# Fitting an antibody Fv to KhpA

The binder covers a stretch of helix, strand and glycine-rich loop on KhpA, an RNA-binding protein from Chloroflexota. This surface mixes nonpolar side chains with charged ones, many of them acidic. All structures and binding outcomes here are computed, not measured.

Target: MKDLVAFLVESLVEHPDEVVVTEVRDRATTVVELAVAAPDMGRIIGKGGRVIDSIRTLIQVRAAKEGRRVELELLEADEMR

Starting Fv: VH: EVQLQQSGPELVKPGASVKMSCKASGYTFTTFVMHWVKQKPGQGLEWIGYIIPKTGETKYNEKFKGKATLTSDKSSSTAYMELSSLTSEDSAVYYCARDWTFKYWGQGTLVTVSA VL: DIVMTQSPATLSVTPGDRVSLSCRASQSVSEILHWYRQKSHESPRLLIKYASRSVSGIPSRFSGSGSGSDFTLSINSVEPEDVGVYYCQNIFDEPLTFGSGTKLEIK

Computed backbone of the complex, before any changes:
Amino acid sequence: MKDLVAFLVESLVEHPDEVVVTEVRDRATTVVELAVAAPDMGRIIGKGGRVIDSIRTLIQVRAAKEGRRVELELLEADEMR
Amino acid sequence: EVQLQQSGPELVKPGASVKMSCKASGYTFTTFVMHWVKQKPGQGLEWIGYIIPKTGETKYNEKFKGKATLTSDKSSSTAYMELSSLTSEDSAVYYCARDWTFKYWGQGTLVTVSA
Amino acid sequence: DIVMTQSPATLSVTPGDRVSLSCRASQSVSEILHWYRQKSHESPRLLIKYASRSVSGIPSRFSGSGSGSDFTLSINSVEPEDVGVYYCQNIFDEPLTFGSGTKLEIK
Repeated sequence: MKDLVAFLVESLVEHPDEVVVTEVRDRATTVVELAVAAPDMGRIIGKGGRVIDSIRTLIQVRAAKEGRRVELELLEADEMR
Repeated sequence: EVQLQQSGPELVKPGASVKMSCKASGYTFTTFVMHWVKQKPGQGLEWIGYIIPKTGETKYNEKFKGKATLTSDKSSSTAYMELSSLTSEDSAVYYCARDWTFKYWGQGTLVTVSA
Repeated sequence: DIVMTQSPATLSVTPGDRVSLSCRASQSVSEILHWYRQKSHESPRLLIKYASRSVSGIPSRFSGSGSGSDFTLSINSVEPEDVGVYYCQNIFDEPLTFGSGTKLEIK
């Protein structure tokens, strides 16, 4: 999951070197944590949330093929430590 | 500790302009966007817009285009908002707030427009 | 513009009560919504981010739920310090509109 999210997000943002994606498993649920540079966060959640919703939809479809659930969580820069 | 310190209250006449400040400390100023929010006395909150200090880029609520101008100064870690052509409808407390979770807020700047 | 409708407008409670505050969006905001409490003469304070996520330093009695257009802030045991106005905010689409607020009072 994290490699797919990283690929999509890094292709869309102005600061791909600041993209951090981590994956945490809890039973049948996978939580993908995403952090981007603050200016890029507006690009991810702005414009009617189309970017973040599209990413969420894609990973949910992939997780369903594997019989799993996935959640996508947005982190701020200071939440990573 | 993260702090947003706003400039003091302003008493101004209709038709004038006012420029207020929001000085950031306790973090790297250029890492986060800065939002501005209006609150008329006894009323709710209105989002004005944001500035990206790293690049100077801004985004405005259409309602405030032509009324508010957002700028920043990286060297002093300070964001600014200027309000032009003041009317009584501009009398309010104005807040700055950091980034997309709005966790950190300034204490507010009271603007009173009085003839 | 996305209209955020909060109800009730005013809520009078006794300390220890469990309360629920409603926020309804005029169109889906996914889960991209924050909740705040504003005490008299203070700036707003973030209580819950992204509809249901906890915020460091906020008492665990505050919780959030919902997705899409219907959201709830719950306080499982109201304390006297919880007096204030509660706002929800759309972060999903510009302008980033706030709800009209729910005023919480102690009887």

HC and LC mark the binder's heavy and light chains, each numbered sequentially. Every mutant is built on and compared with the current lead, initially the starting Fv.

## LC Ser30Tyr

LC Ser30, in CDR-L1, hydrogen-bonds to target Asp53. Is tyrosine likely to make the binder stickier?

Result: No, likely less sticky. The mutant has no reliably predicted position on the target. A bulky ring may not fit where serine's short hydroxyl reaches the aspartate.

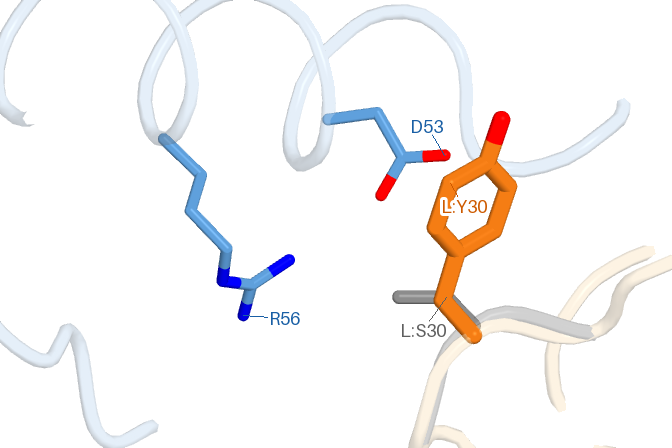
LC Ser30Tyr is overlaid on the earlier pose, with the old side chain gray, the new one orange, and target Asp53 and Arg56 blue. In every panel, a dashed line is a polar contact in that particular model; only those that persist from model to model count as bonds in the text.

## HC Ile52Leu

HC Ile52, in CDR-H2, rests against target Pro39. What does leucine do to binding?

Result: It impairs predicted binding, and the complex becomes uncertain. Since the two side chains are isomers, the fit against proline probably depends on where the chain branches.

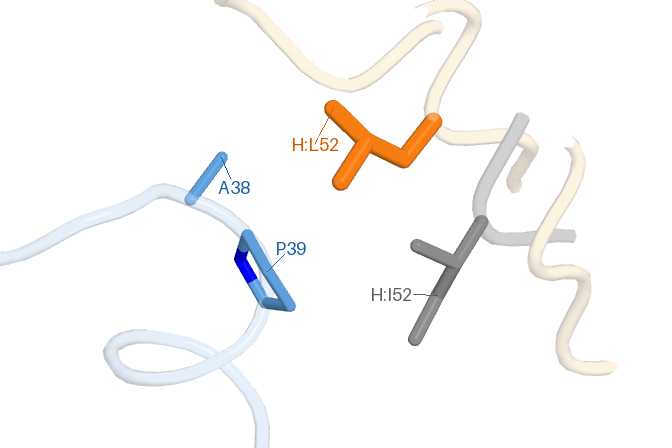
HC Ile52Leu is shown with target Ala38 and Pro39.

## LC Ile32Ser

LC Ile32, in CDR-L1, only grazes target Leu74. With serine, does binding go up, go down or stay flat?

Result: Down, in the prediction, with no dependable pose. That faint contact hardly explains the loss, though isoleucine may help support its own loop.

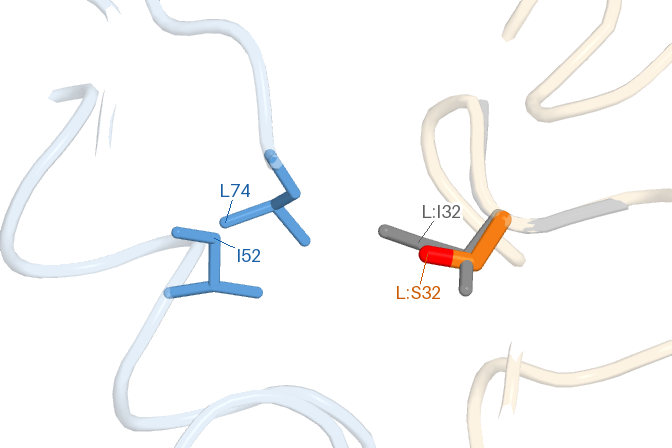
LC Ile32Ser is overlaid on the earlier pose beside target Ile52 and Leu74.

## LC Glu31Tyr

LC Glu31, in CDR-L1, forms a salt bridge with target Arg56. In your view, does tyrosine make the binder stick better?

Result: Yes, it improves predicted binding, and this mutant becomes the current lead. Tyrosine lies against target Arg56 and hydrogen-bonds to the backbone of target Leu72. Together these plausibly outweigh the lost charge pair.

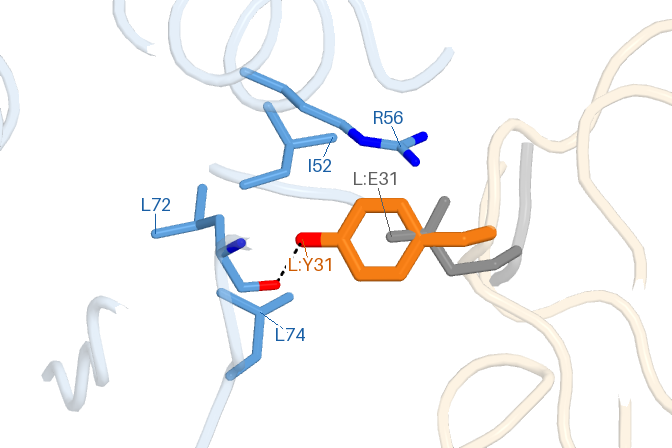
LC Glu31Tyr is shown with target Ile52, Arg56, Leu72 and Leu74.

## LC Lys49Leu

LC Lys49, a framework residue, makes a salt bridge with target Glu79. Is leucine likely to make the binder stickier?

Result: No, likely far less sticky. The binder can no longer be placed with confidence. Leucine has no charge to offer the glutamate, which suggests that this bridge matters.

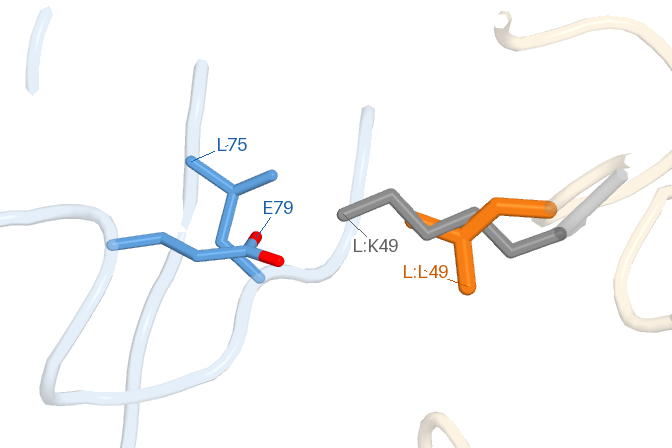
LC Lys49Leu is shown with target Leu75 and Glu79.

## HC Phe32Ile/Ile52Leu

HC Phe32, in CDR-H1, lies against target Ala77 and Asp78, while HC Ile52 meets target Pro39. What do isoleucine and leucine, respectively, do to binding?

Result: They greatly impair predicted binding, leaving the pose unresolved. HC Ile52Leu is already unfavorable alone, so the share belonging to HC Phe32Ile is unclear.

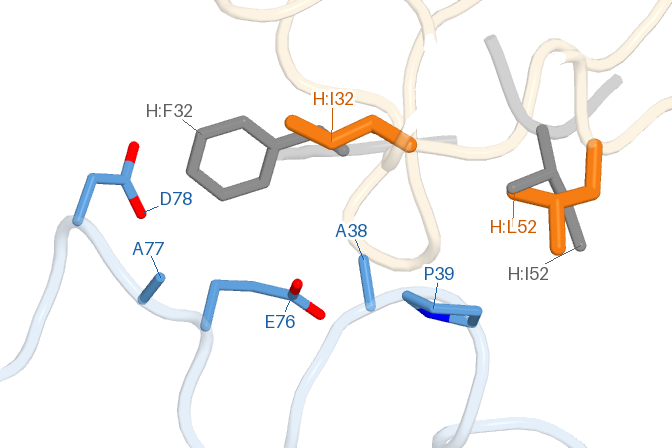
HC Phe32Ile/Ile52Leu is shown with target Ala38, Pro39, Ala77 and Asp78.

## HC Arg98Tyr/LC Phe92Gln

HC Arg98, in CDR-H3, forms salt bridges with target Glu76 and Asp78. LC Phe92, in CDR-L3, covers target Gly48, Gly49 and Asp53. Is binding up, down or flat with both replaced?

Result: Sharply down, by prediction, and no trustworthy complex emerges. Removing a positive charge beside acidic residues is a plausible cost, but neither change is isolated.

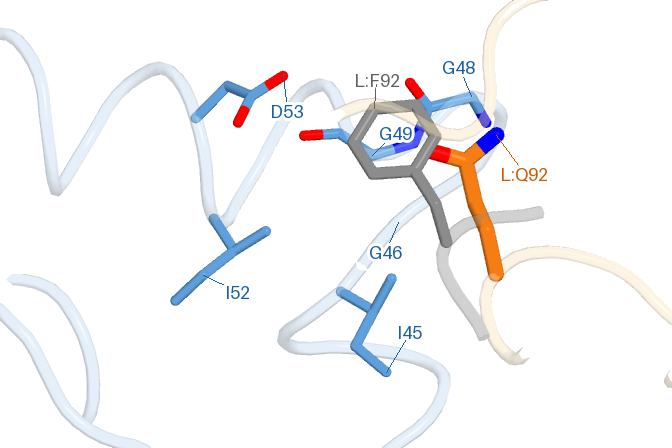
LC Phe92Gln is shown with target Ile45, Gly48, Gly49 and Asp53.

## LC Phe92Asn

Here only LC Phe92 changes, giving up its ring over target Gly48, Gly49 and Asp53. Does asparagine make the binder stick better?

Result: No, it makes predicted binding much worse, and the new contacts cannot be read reliably. A polar amide may offer too little nonpolar surface for this patch.

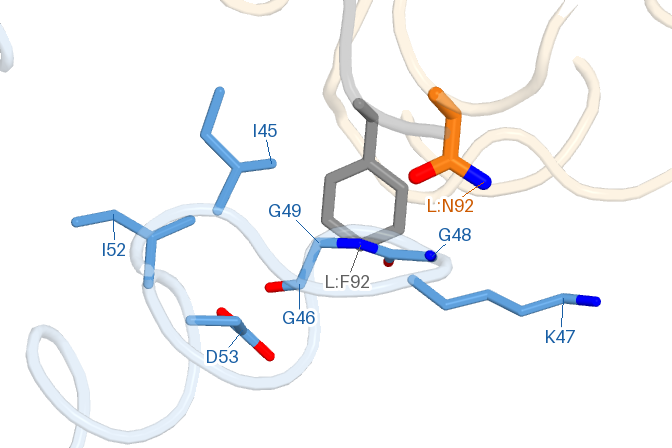
LC Phe92Asn is shown with target Ile45 through Gly49, Ile52 and Asp53.

## LC Ser30His

LC Ser30 offers its hydroxyl to target Asp53, and histidine can also donate a hydrogen bond. Is the swap likely to make the binder stickier?

Result: No, likely far less sticky, with an uncertain pose. Both histidine and tyrosine lose here, which points to limited room.

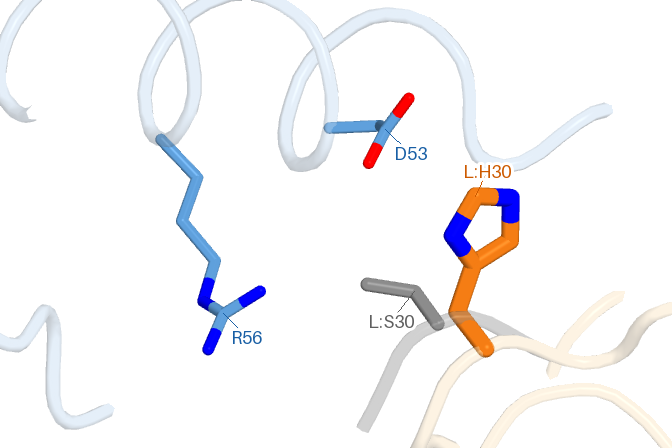
LC Ser30His is shown with target Asp53 and Arg56.

## HC Thr31Gly

HC Thr31, in CDR-H1, brushes target Ala38 and Ala77. What does removing its side chain do to binding?

Result: It impairs predicted binding. Glycine keeps only the faint contact with target Ala38. So small a difference explains little, and added loop flexibility may contribute.

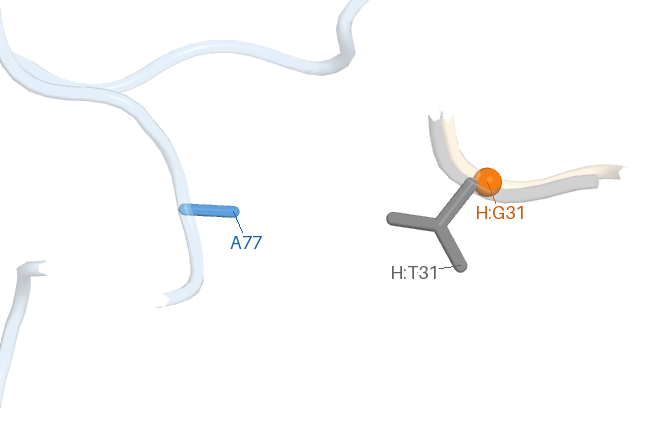
HC Thr31Gly is shown with target Ala77.

## HC Asp99Arg/LC Tyr50Trp

HC Asp99, in CDR-H3, presses against target Glu76 despite their like charges. LC Tyr50, in CDR-L2, leans on target Leu74. Do arginine and tryptophan send binding up or down, or leave it flat?

Result: Far down, as modelled, with no credible placement. Reversing the charge should ease repulsion, but both replacements are larger and either could crowd the interface.

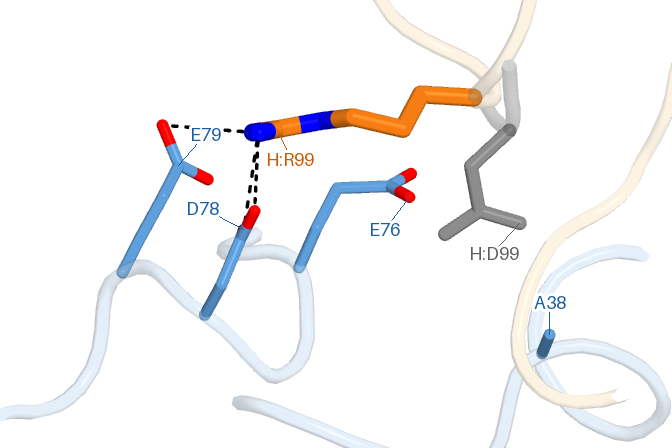
HC Asp99Arg is shown with target Ala38, Glu76, Asp78 and Glu79.

## HC Ile52Glu/LC Ile91Tyr

HC Ile52 sits against target Pro39, and LC Ile91, in CDR-L3, just reaches target Ile45. Would you expect glutamate and tyrosine to stick better?

Result: No, they make predicted binding much worse, and the arrangement is in doubt. A charge against proline or an oversized ring could each be responsible.

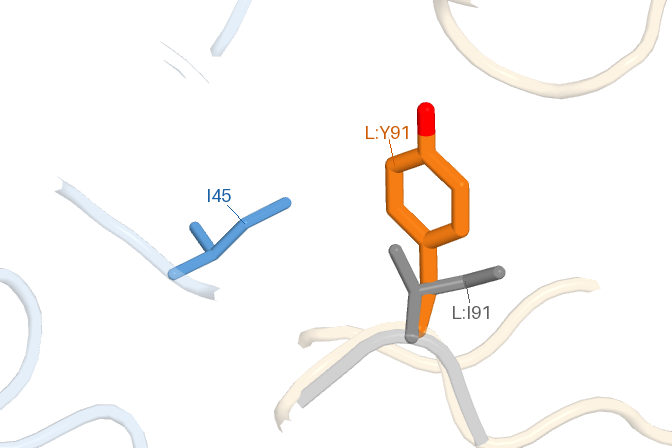
LC Ile91Tyr is overlaid on the earlier pose beside target Ile45.

## HC Trp100Tyr/LC Tyr50Asp

HC Trp100, in CDR-H3, nestles against target Met41, Gly42 and Ile45 and hydrogen-bonds to the backbone of target Ala38. LC Tyr50 covers target Leu74. Is this pair of changes likely to make the binder stickier?

Result: No, likely far less sticky. No convincing pose remains. Both changes reduce nonpolar surface at hydrophobic contacts, so either or both may be costly.

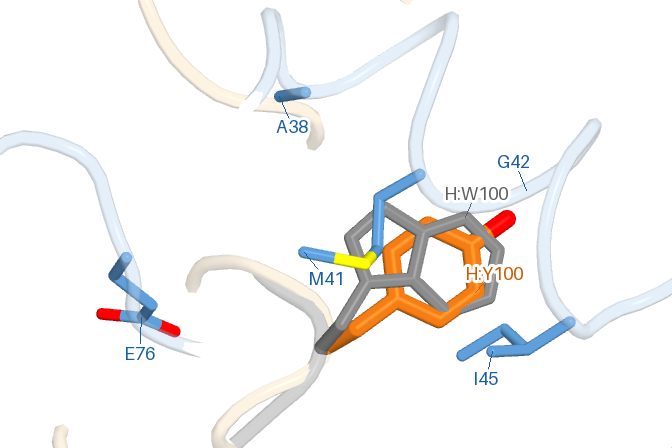
HC Trp100Tyr is overlaid on the earlier pose beside target Ala38, Met41, Gly42 and Ile45.

## HC Lys54Arg/Asp99Gly

HC Lys54, in CDR-H2, has no consistent partner on the target, while HC Asp99 abuts the like-charged target Glu76. What do arginine and glycine do to binding?

Result: They enhance predicted binding, and both join the current lead. HC Arg54 forms a salt bridge with target Glu18 and rests on target Pro39. HC Gly99 scarcely meets target Glu76, which now contacts HC Phe32 but loses its bridge to HC Arg98. HC Trp100 also loses its hydrogen bond to target Ala38. The gain may come from the new bridge, reduced repulsion or both.

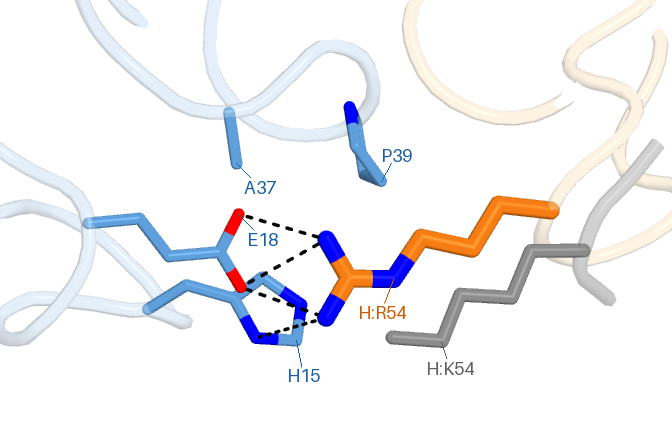
HC Lys54Arg is shown with target His15, Glu18, Ala37 and Pro39.

## HC Phe32Asn

HC Phe32 now spans target Glu76, Ala77 and Asp78. With asparagine, is binding up, down or flat?

Result: About flat, by prediction, so the current lead keeps phenylalanine. Asparagine hydrogen-bonds to target Glu76, while HC Thr101 stops packing against that residue. The polar contact may offset the lost packing.

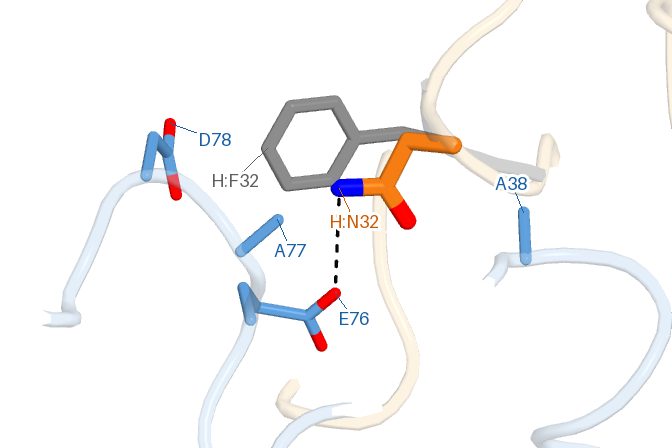
HC Phe32Asn is shown with target Ala38, Glu76, Ala77 and Asp78.

## LC Glu94Asp

LC Glu94, in CDR-L3, makes only glancing contact with target Lys47. Does a shorter acid make the binder stick better?

Result: No, predicted binding stays roughly where it was, and the change is not kept. Aspartate has no lasting target contact, suggesting that the original one contributes little.

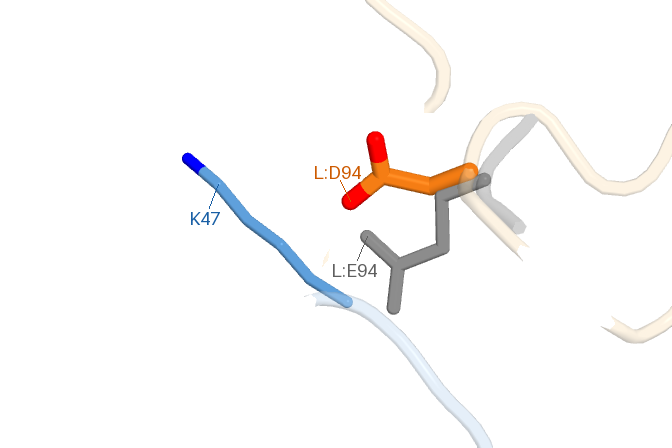
LC Glu94Asp is shown with target Lys47.

## HC Trp100Arg

HC Trp100 lies against target Met41, Gly42 and Ile45, and its backbone hydrogen-bonds to target Glu76. Is arginine likely to make the binder stickier?

Result: No, likely far less sticky, and the complex is poorly defined. A flexible, charged side chain probably cannot replace the indole on this nonpolar patch.

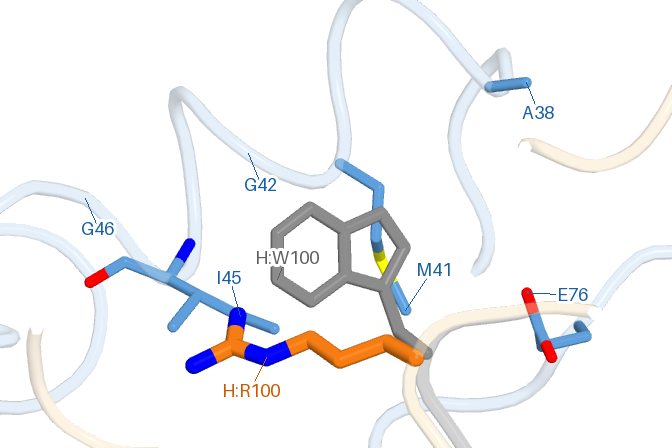
HC Trp100Arg is overlaid on the earlier pose beside target Met41, Gly42, Ile45 and Glu76.

## LC Phe92Thr

LC Phe92 now covers target Gly48 and Gly49, sharing a backbone-to-backbone hydrogen bond with the latter. What does threonine do to binding?

Result: It greatly enhances predicted binding and joins the current lead. Threonine fits against target Ile45 and Gly48. HC Ile52 gains contact with target Ala38, and LC Ser30 with target Gly49. HC Trp100 regains its hydrogen bond to target Ala38 but leaves target Gly42 and Ile45, and a like-charge approach between HC Lys59 and target Lys47 disappears.

Small size alone cannot explain this, since asparagine fares badly. Threonine's branched shape and methyl group may preserve nonpolar contact while letting the interface resettle.

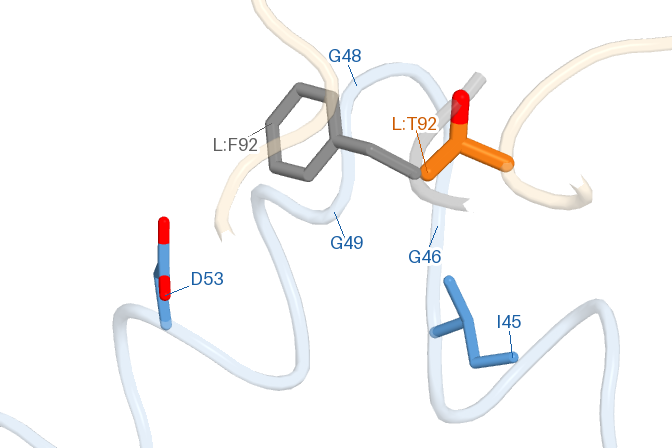
LC Phe92Thr is shown with target Ile45, Gly46, Gly48, Gly49 and Asp53.

## The resulting design

The best design overall carries HC Lys54Arg/Asp99Gly and LC Glu31Tyr/Phe92Thr. It is predicted to bind far better than the start, through a confidently modelled interface.

Final Fv: VH: EVQLQQSGPELVKPGASVKMSCKASGYTFTTFVMHWVKQKPGQGLEWIGYIIPRTGETKYNEKFKGKATLTSDKSSSTAYMELSSLTSEDSAVYYCARGWTFKYWGQGTLVTVSA VL: DIVMTQSPATLSVTPGDRVSLSCRASQSVSYILHWYRQKSHESPRLLIKYASRSVSGIPSRFSGSGSGSDFTLSINSVEPEDVGVYYCQNITDEPLTFGSGTKLEIK

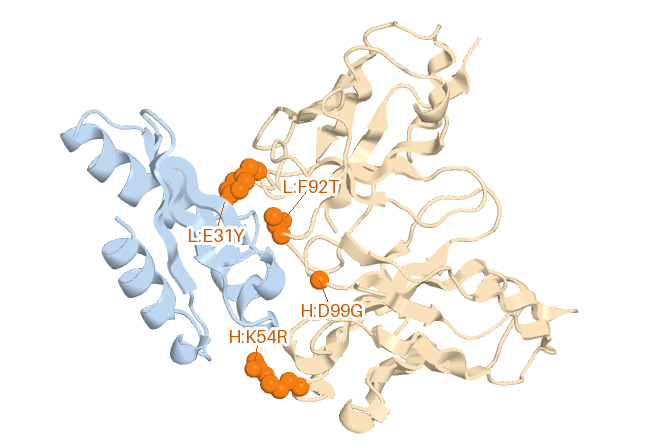
The whole complex shows the target in pale blue, the binder in pale orange and the changed side chains as orange spheres.

## What KhpA wants from a binder

On the nonpolar patches, the predictions favor HC Trp100 against target Met41, HC Ile52 against target Ala38 and Pro39, and LC Ile32 against target Ile45 and Ile52. They prefer tyrosine to glutamate at LC 31, beside target Arg56. LC Tyr50 and Ile91 also pack against the target, though neither is tested alone.

Near the glycine-rich loop, they favor compact side chains: threonine at LC 92 and serine at LC 30. Around the acidic residues, the favored design supplies positive charge, pairing LC Lys49 with target Glu79, HC Arg98 with target Asp78, HC Arg54 with target Glu18, and LC Arg53 with target Glu71 and Glu73. It leaves HC 99 small and neutral.

Asparagine at HC 32 and aspartate at LC 94 appear tolerated. The predictions argue against rings at LC 30, asparagine at LC 92, serine at LC 32, leucine at LC 49 or HC 52, glycine at HC 31 and arginine at HC 100.